Designing a minibinder for an archaeal EVE domain

A lone tryptophan, set in a short helix among loops rich in lysine and arginine, marked the site studied on an EVE domain-containing protein from unclassified Theionarchaea. Every structure and change in binding described here was computed, and none was measured.

Target sequence: MTHWLSITNRENWKVVQQQKIWGVAERHKNTINKVAPGDQLLFYLIGELIDGQQLESAIGGQAEVASDVFRDTRKIFGSGSVKKKTETFPLRIKLSNVRLFTKEIPFKLLIADLEFIKNKRKWSGHIQGKAMRMISEKDFKRITRSAE

Starting binder, 65 residues: QSLEEIFDEIALEFAGVSGLSREELRYGFRENLADDYDINPDRMSEGEFDRYFDAFLARLDRYRQ

The predicted pose of the binder on its target:
């Protein structure tokens, strides 16, 4: 069982909750092909400016992987800040046990404790450009304990 | 897949985001090469990686215009 951080925006986090599907762009095929049923996901929500309010990066919830990777080009996700408006995030996995945390966990509260964040001052370099990244069981548990 | 195509794909992803320092870009580029393209920067010289990073930055600058 492997633990993952899935990186998305709040619009697409709502799609994940509604559809019980996670999806990534084609360039992330090598990463998502390592995902297997029974793996655990945490959803990292990027910082966004919405209606004039700055929302800080946070962990919004978790899910379990319920399928192997499949391809689906139907547009269910918004493109976000990606300049490729035709992006469909076609590499997909089905999810079970999708849980929305009662309160988002501000990511800045976690940074000091997370093993995968090696540069604490410039931590965003560990996130940018990724749709998913593997994390340790220790980091997973550290995050989920903050949601309890 | 060619190096040029790889650098374009990464640059297009980073072009939609502002406020990253050069060090954040360098670290993020390094991790994206390893994770998504199986190009391990730990197996190349610092000089070779710097040439890759410079090529990536040039493409990023074009996409941000």
């Amino acid at each position: 069982m492997t633990h993952w951080l899935s990186i998305t925006n709040r619009e697409n986090w709502k799609v994940v909750q509604q559809q019980k599907i996670w999806g990534v762009a084609e360039r992330h095929k090598n990463t998502i092909n390592k995902v297997a049923p029974g793996d655990q996901l945490l959803f990292y929500l990027i910082g966004e400016l919405i209606d004039g309010q700055q929302l800080e990066s946070a962990i919004g919830g978790q899910a379990e992987v319920a399928s192997d990777v499949f391809r689906d080009t139907r547009k269910i996700f918004g493109s976000g800040s990606v300049k490729k408006k035709t992006e469909t995030f076609p590499l997909r996995i089905k999810l079970s046990n999708v849980r929305l945390f009662t309160k988002e966990i501000p990511f800045k509260l976690l940074i000091a404790d997370l093993e995968f964040i090696k540069n604490k001052r410039k931590w965003s370099g560990h996130i940018q450009g990724k749709a998913m990244r593997m994390i340790s069981e220790k980091d997973f548990k550290r995050i989920t304990r903050s949601a309890e | 897949q060619s190096l040029e195509e790889i650098f374009d794909e990464i640059a297009l992803e980073f072009a939609g985001v502002s406020g990253l320092s050069r060090e954040e870009l360098r670290y993020g580029f390094r991790e994206n090469l390893a994770d998504d393209y199986d190009i391990n920067p730990d197996r190349m010289s610092e000089g070779e990686f710097d040439r890759y990073f410079d090529a990536f930055l040039a493409r990023l600058d074009r996409y941000r215009q």

Each mutant was built from, and compared with, the best design so far, called the template. Mutations were always in the binder. The starting design could not be placed reliably on the target.

The first mutation, E31D in helix 2, left predicted affinity about the same. Neither version had a dependable binding mode to interpret, and the template was retained.

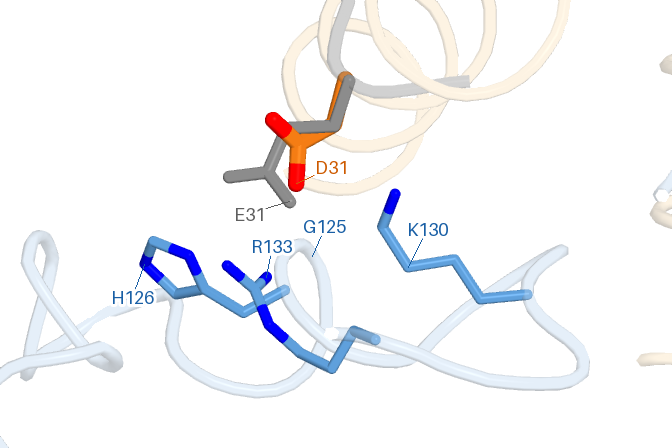
E31D is shown with the old side chain gray, the new one orange, and target G125, H126, K130 and R133 blue. Here and below, any dashes link polar atoms that lie close in one sampled model; a bond that most other predictions lack is treated as absent in the text.

S21Q, in the loop before helix 2, was expected neither to help nor to hurt. The longer polar side chain left the binder's placement uncertain and was not kept.

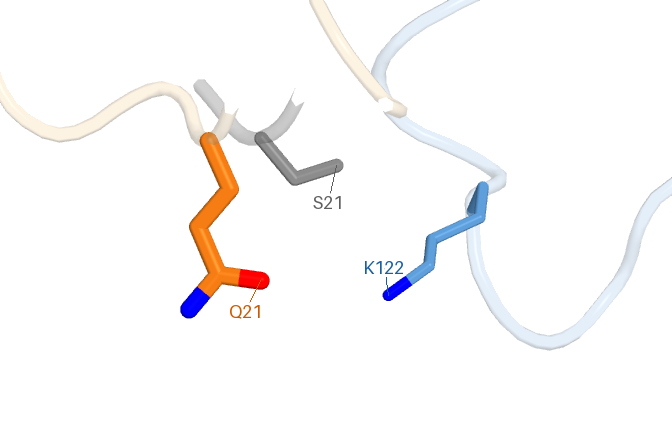
S21Q is shown with target K122.

The mutant combining L20I, E24D and Y27I was predicted to bind much better and became the template. A defined interface emerged, with loop residue I20 against target Q128. In helix 2, D24 lay against target K122, S124 and G125, hydrogen bonding to S124 and the G125 backbone, while I27 covered target N119, G125 and H126. Smaller side chains may have let helix 2 approach the target's backbone, but no single mutation could be credited.

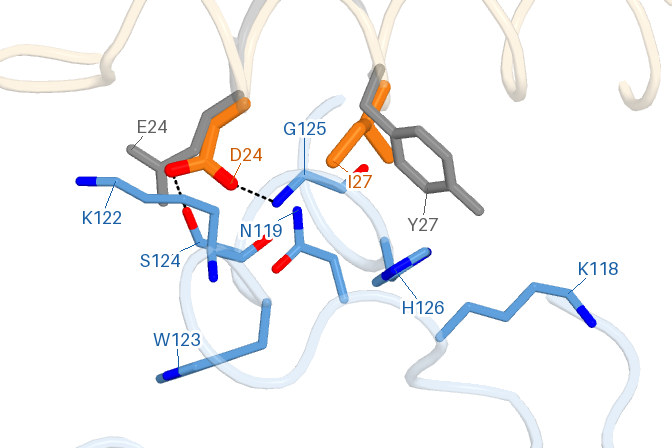
E24D and Y27I are shown with target N119, K122, S124, G125 and H126.

With E13D and Y37S, predicted affinity increased, and both were carried forward. In helix 1, D13 kept the glutamate's salt bridges to target R27 and K84 without its packing against R27 and G129. Loop residue 37 gave up a hydrogen bond to target R27 and only grazed N30. Binder L12 gained contact with target K83 and K84, but hydrogen bonds to target H28 and T31 disappeared, so the contacts gave no clear explanation.

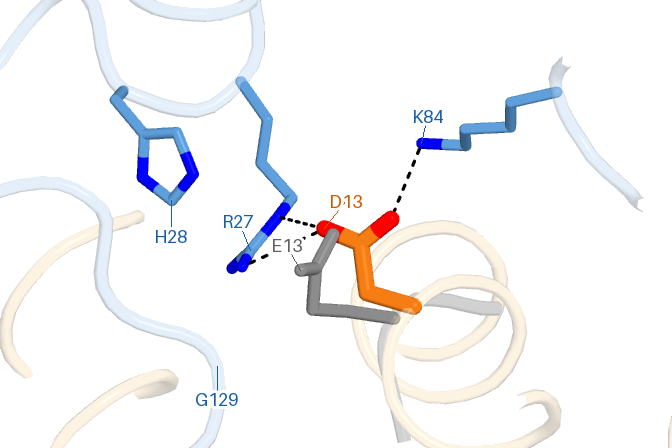
E13D is shown with target R27, H28, K84 and G129.

L12E with E23K gave a much poorer predicted binder. E12, in helix 1, added a salt bridge to target K84, whereas residue 23, in helix 2, lost its hydrogen bond to target N119. Binder D24 also lost its bond to the target G125 backbone. A lysine beside target K122 may have been repelled, although the mutations were not separated. Neither was kept.

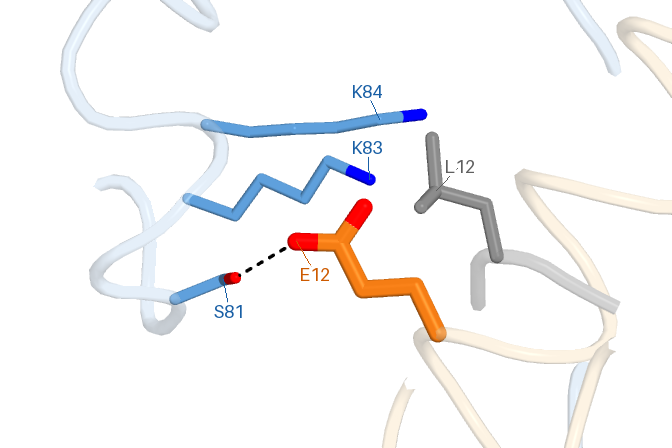
L12E is shown with target S81, K83 and K84.

E23D with E31K decreased predicted affinity sharply, and the template stood. E23 had contacted target N119 and K122, while E31 had hydrogen bonded to target H126 and formed salt bridges with K130 and R133. The mutant could no longer be positioned reliably. Charge reversal at 31 was a plausible cause, though shortening residue 23 might have contributed.

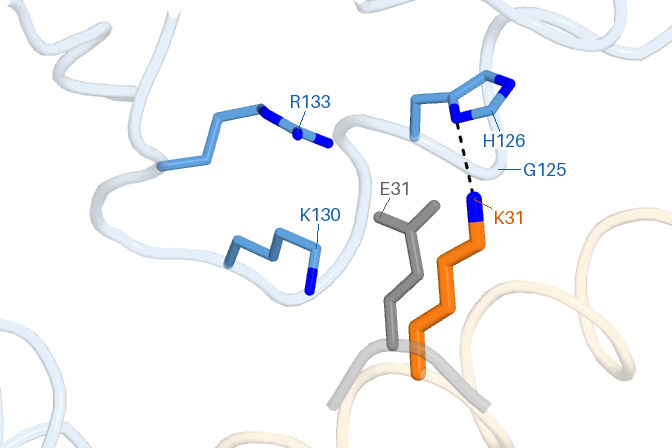
E31K is shown with target H126, K130 and R133.

E31R alone made the design far less likely to bind, by the model, and was discarded. Arginine hydrogen bonded to the backbone of target G125 but forfeited the glutamate's interactions with H126, K130 and R133. This single mutation suggested that a positive charge was poorly suited to that basic patch.

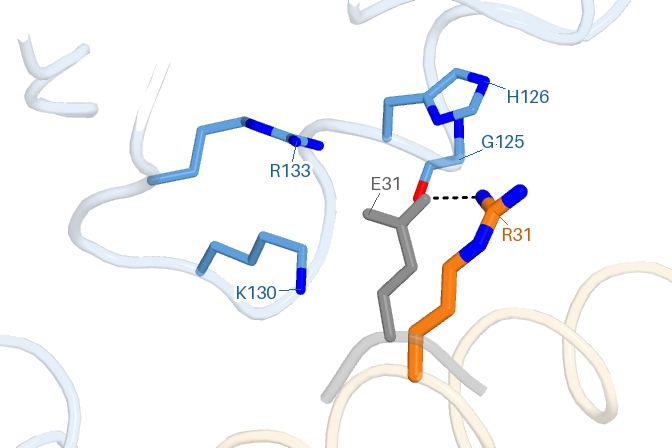
E31R is shown with target G125, H126, K130 and R133.

E9Q, in helix 1, made no appreciable difference to predicted binding and was not adopted. Both side chains rested against target R27, so the charge at position 9 appeared dispensable.

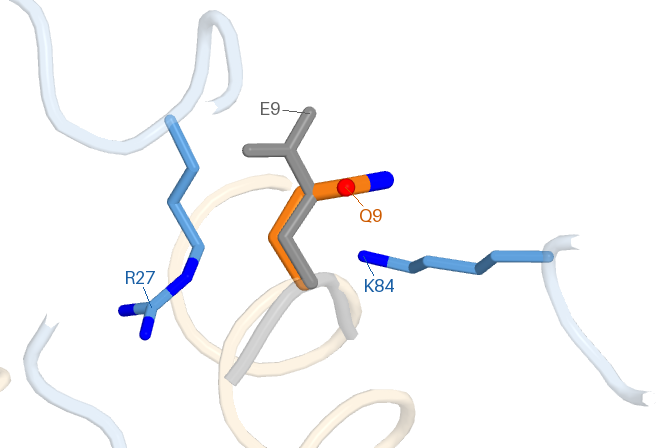
E9Q is shown with target R27 and K84.

Together, F14V and S37R were expected to hurt greatly. In the template, F14 of helix 1 lay over target Q128 and G129, and S37 scarcely reached target N30. The mutant had no trustworthy binding mode and was dropped. Lost aromatic packing, added positive charge near a basic surface, or both could have been responsible.

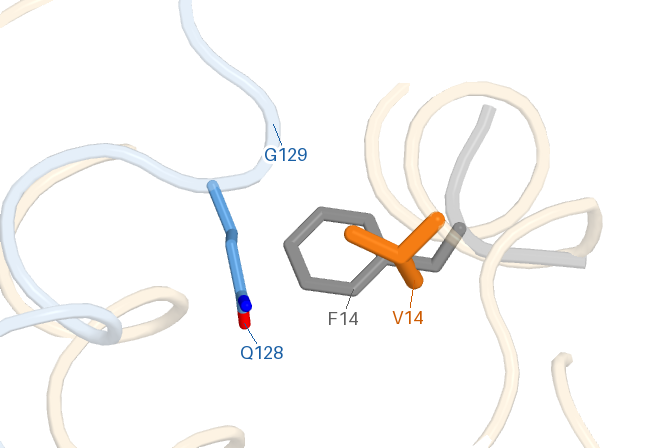
F14V is shown with target Q128 and G129.

The E23Q mutant was predicted to bind about as well as the template, which stayed. Glutamine remained against target K122 but lost the hydrogen bond to target N119, implying that neither this bond nor the negative charge was essential.

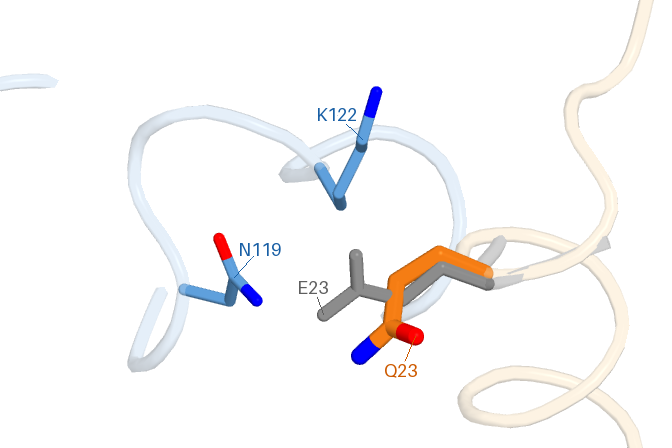
E23Q is shown with target N119 and K122.

Predicted affinity decreased with D36E, at the end of helix 2, so aspartate was retained. Glutamate preserved the salt bridge to target R27 and the hydrogen bond from its own backbone to target N30, and it added packing against R27. These contacts did not account for the decline.

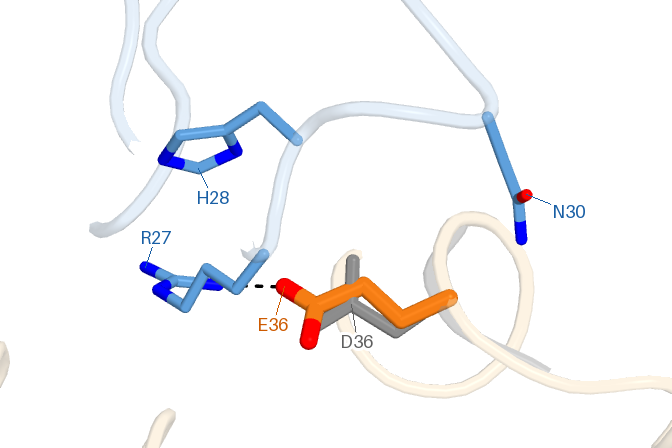
D36E is shown with target R27, H28 and N30.

F14L produced a poorer predicted binder and was set aside. Leucine only brushed target Q128 and G129, where phenylalanine had packed. Nearby, binder A15 and V17 lost contact with target K83 and Q128, respectively, although new contacts formed around target R27. A broad, flat ring probably covered the glycine surface better than a branched side chain could.

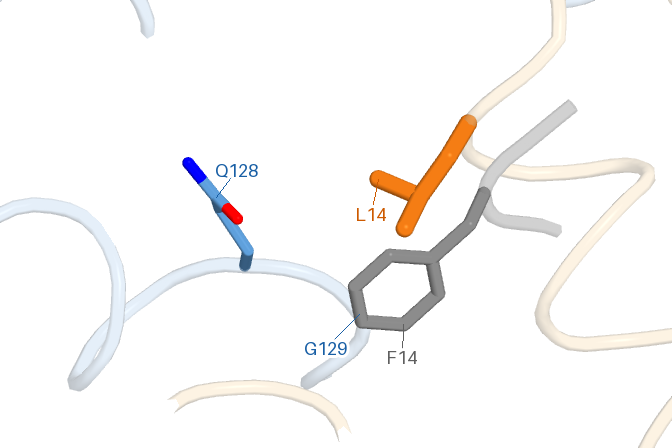
F14L is shown with target Q128 and G129.

G16E, in helix 1, was expected to help and entered the template. Glycine had made no persistent contact. Glutamate reached a target loop, packing against S81 and K83 and hydrogen bonding to S81 and the backbone of V82 and K83. A carboxylate accepts hydrogen bonds from hydroxyls and backbone amides, which likely explained the gain. Binder Q1 also acquired a hydrogen bond to target K29.

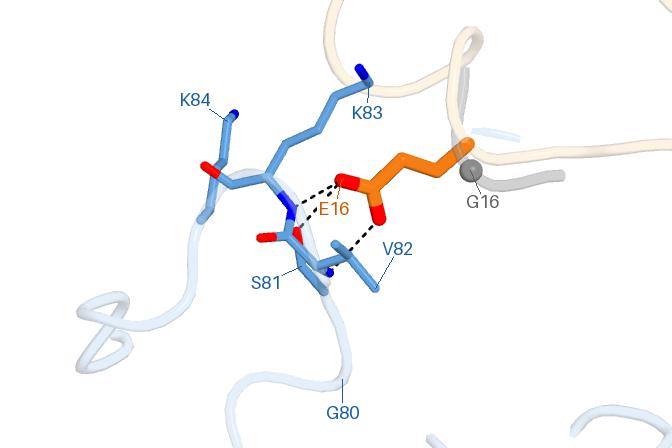
G16E is shown with target S81, V82 and K83.

The mutant carrying L12E and S37F was predicted to bind much worse and was not pursued. L12 had no lasting contact in this template, whereas E12 leaned on target K84, and F37 merely skimmed target R27 and N30. Despite new contacts with target H28 and T31, binder E16 lost its packing against target K83, and binder G28 lost its backbone hydrogen bond to target G125. The binder may have shifted, through either mutation or both.

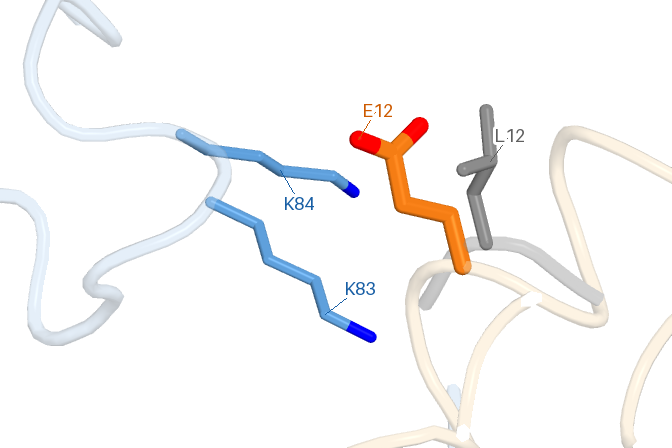
L12E is shown with target K83 and K84.

D24Y, N32S and D36G, all in helix 2, caused a large decrease in predicted affinity and were rejected. No reliable placement remained. In the template, N32 had hydrogen bonded to target R27 and the Q128 backbone, while D24 engaged target S124 and G125 and D36 paired with target R27. Crowding by tyrosine or the removal of these polar groups could have undone the interface.

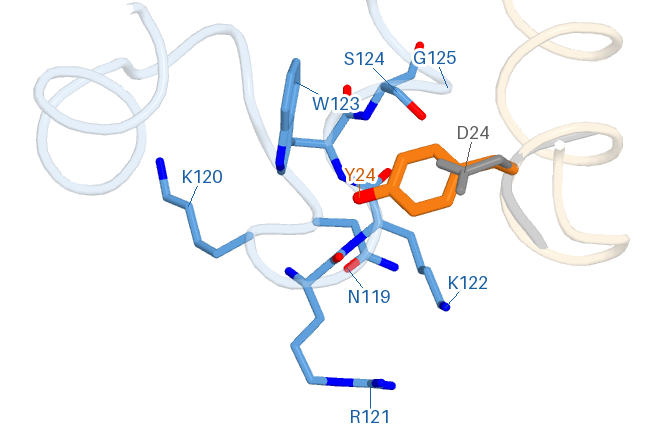
D24Y is shown with target K122, S124 and G125, with the mutant laid onto the template's pose.

With D13E, E31D and D35Y, the design was far less likely to bind, by the model, and the template was unchanged. The binding mode became uncertain. D13 had paired with target R27 and K84, and both E31 and D35 with target K130. Because an earlier interface had accommodated E13, disruption around K130 seemed the likelier cause, though this was not isolated.

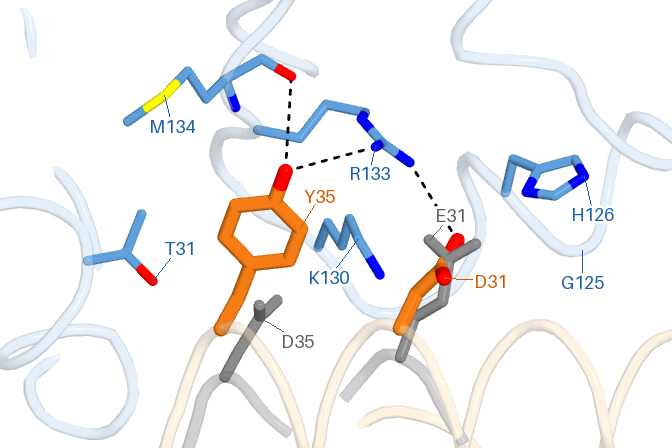
E31D and D35Y are shown with target T31, H126, K130 and R133.

L12E, V17N and D35Y yielded a much poorer predicted binder, again without a dependable placement, and were not kept. Loop residue V17 had rested against target Q128, and D35 had formed a salt bridge with target K130, so either loss might have mattered. L12E and D35Y had appeared only in unfavorable combinations, leaving their individual effects unknown.

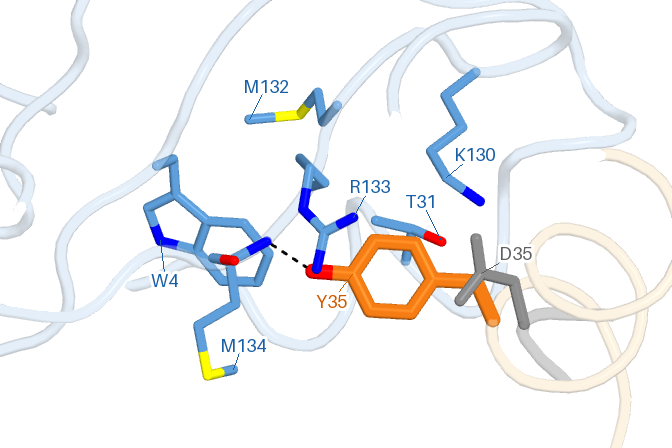
D35Y is shown with target T31, K130 and R133.

The best design overall carried E13D, G16E, L20I, E24D, Y27I and Y37S. It had a confidently modelled interface and was predicted to bind far better than the start.

Final sequence: QSLEEIFDEIALDFAEVSGISREDLRIGFRENLADDSDINPDRMSEGEFDRYFDAFLARLDRYRQ

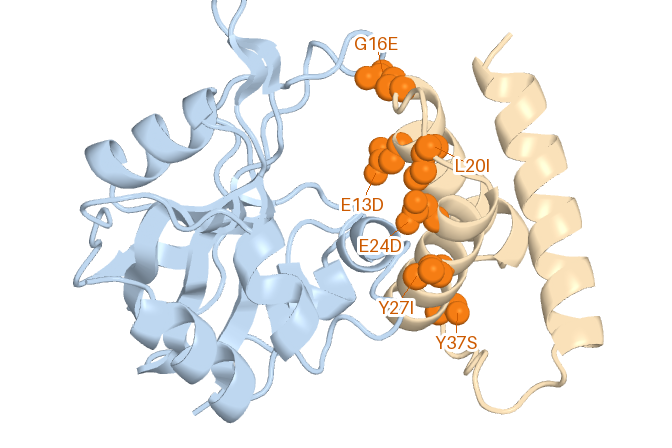
The final complex is shown with the target pale blue, the binder pale orange, and side chains differing from the start as orange spheres.

The predictions favored a binder that met this basic surface with well-placed acids: D13 at target R27 and K84, E31 at target K130 and R133, D35 at target K130, and aspartate rather than glutamate at 36, facing target R27. They also favored hydrogen bonds to the target's backbone, made by binder E16, D24, G28 and N32. Nonpolar contact came from an aromatic F14 over target Q128 and G129, V17 and I20 beside target Q128, and I27 across target G125 and H126. Binder positions 9 and 23 tolerated glutamine. The clearest things to avoid were a positive charge at 31, a smaller aliphatic residue at 14 and a longer acid at 36, while the evidence against glutamate at 12 and tyrosine at 24 or 35 came only from combined mutations.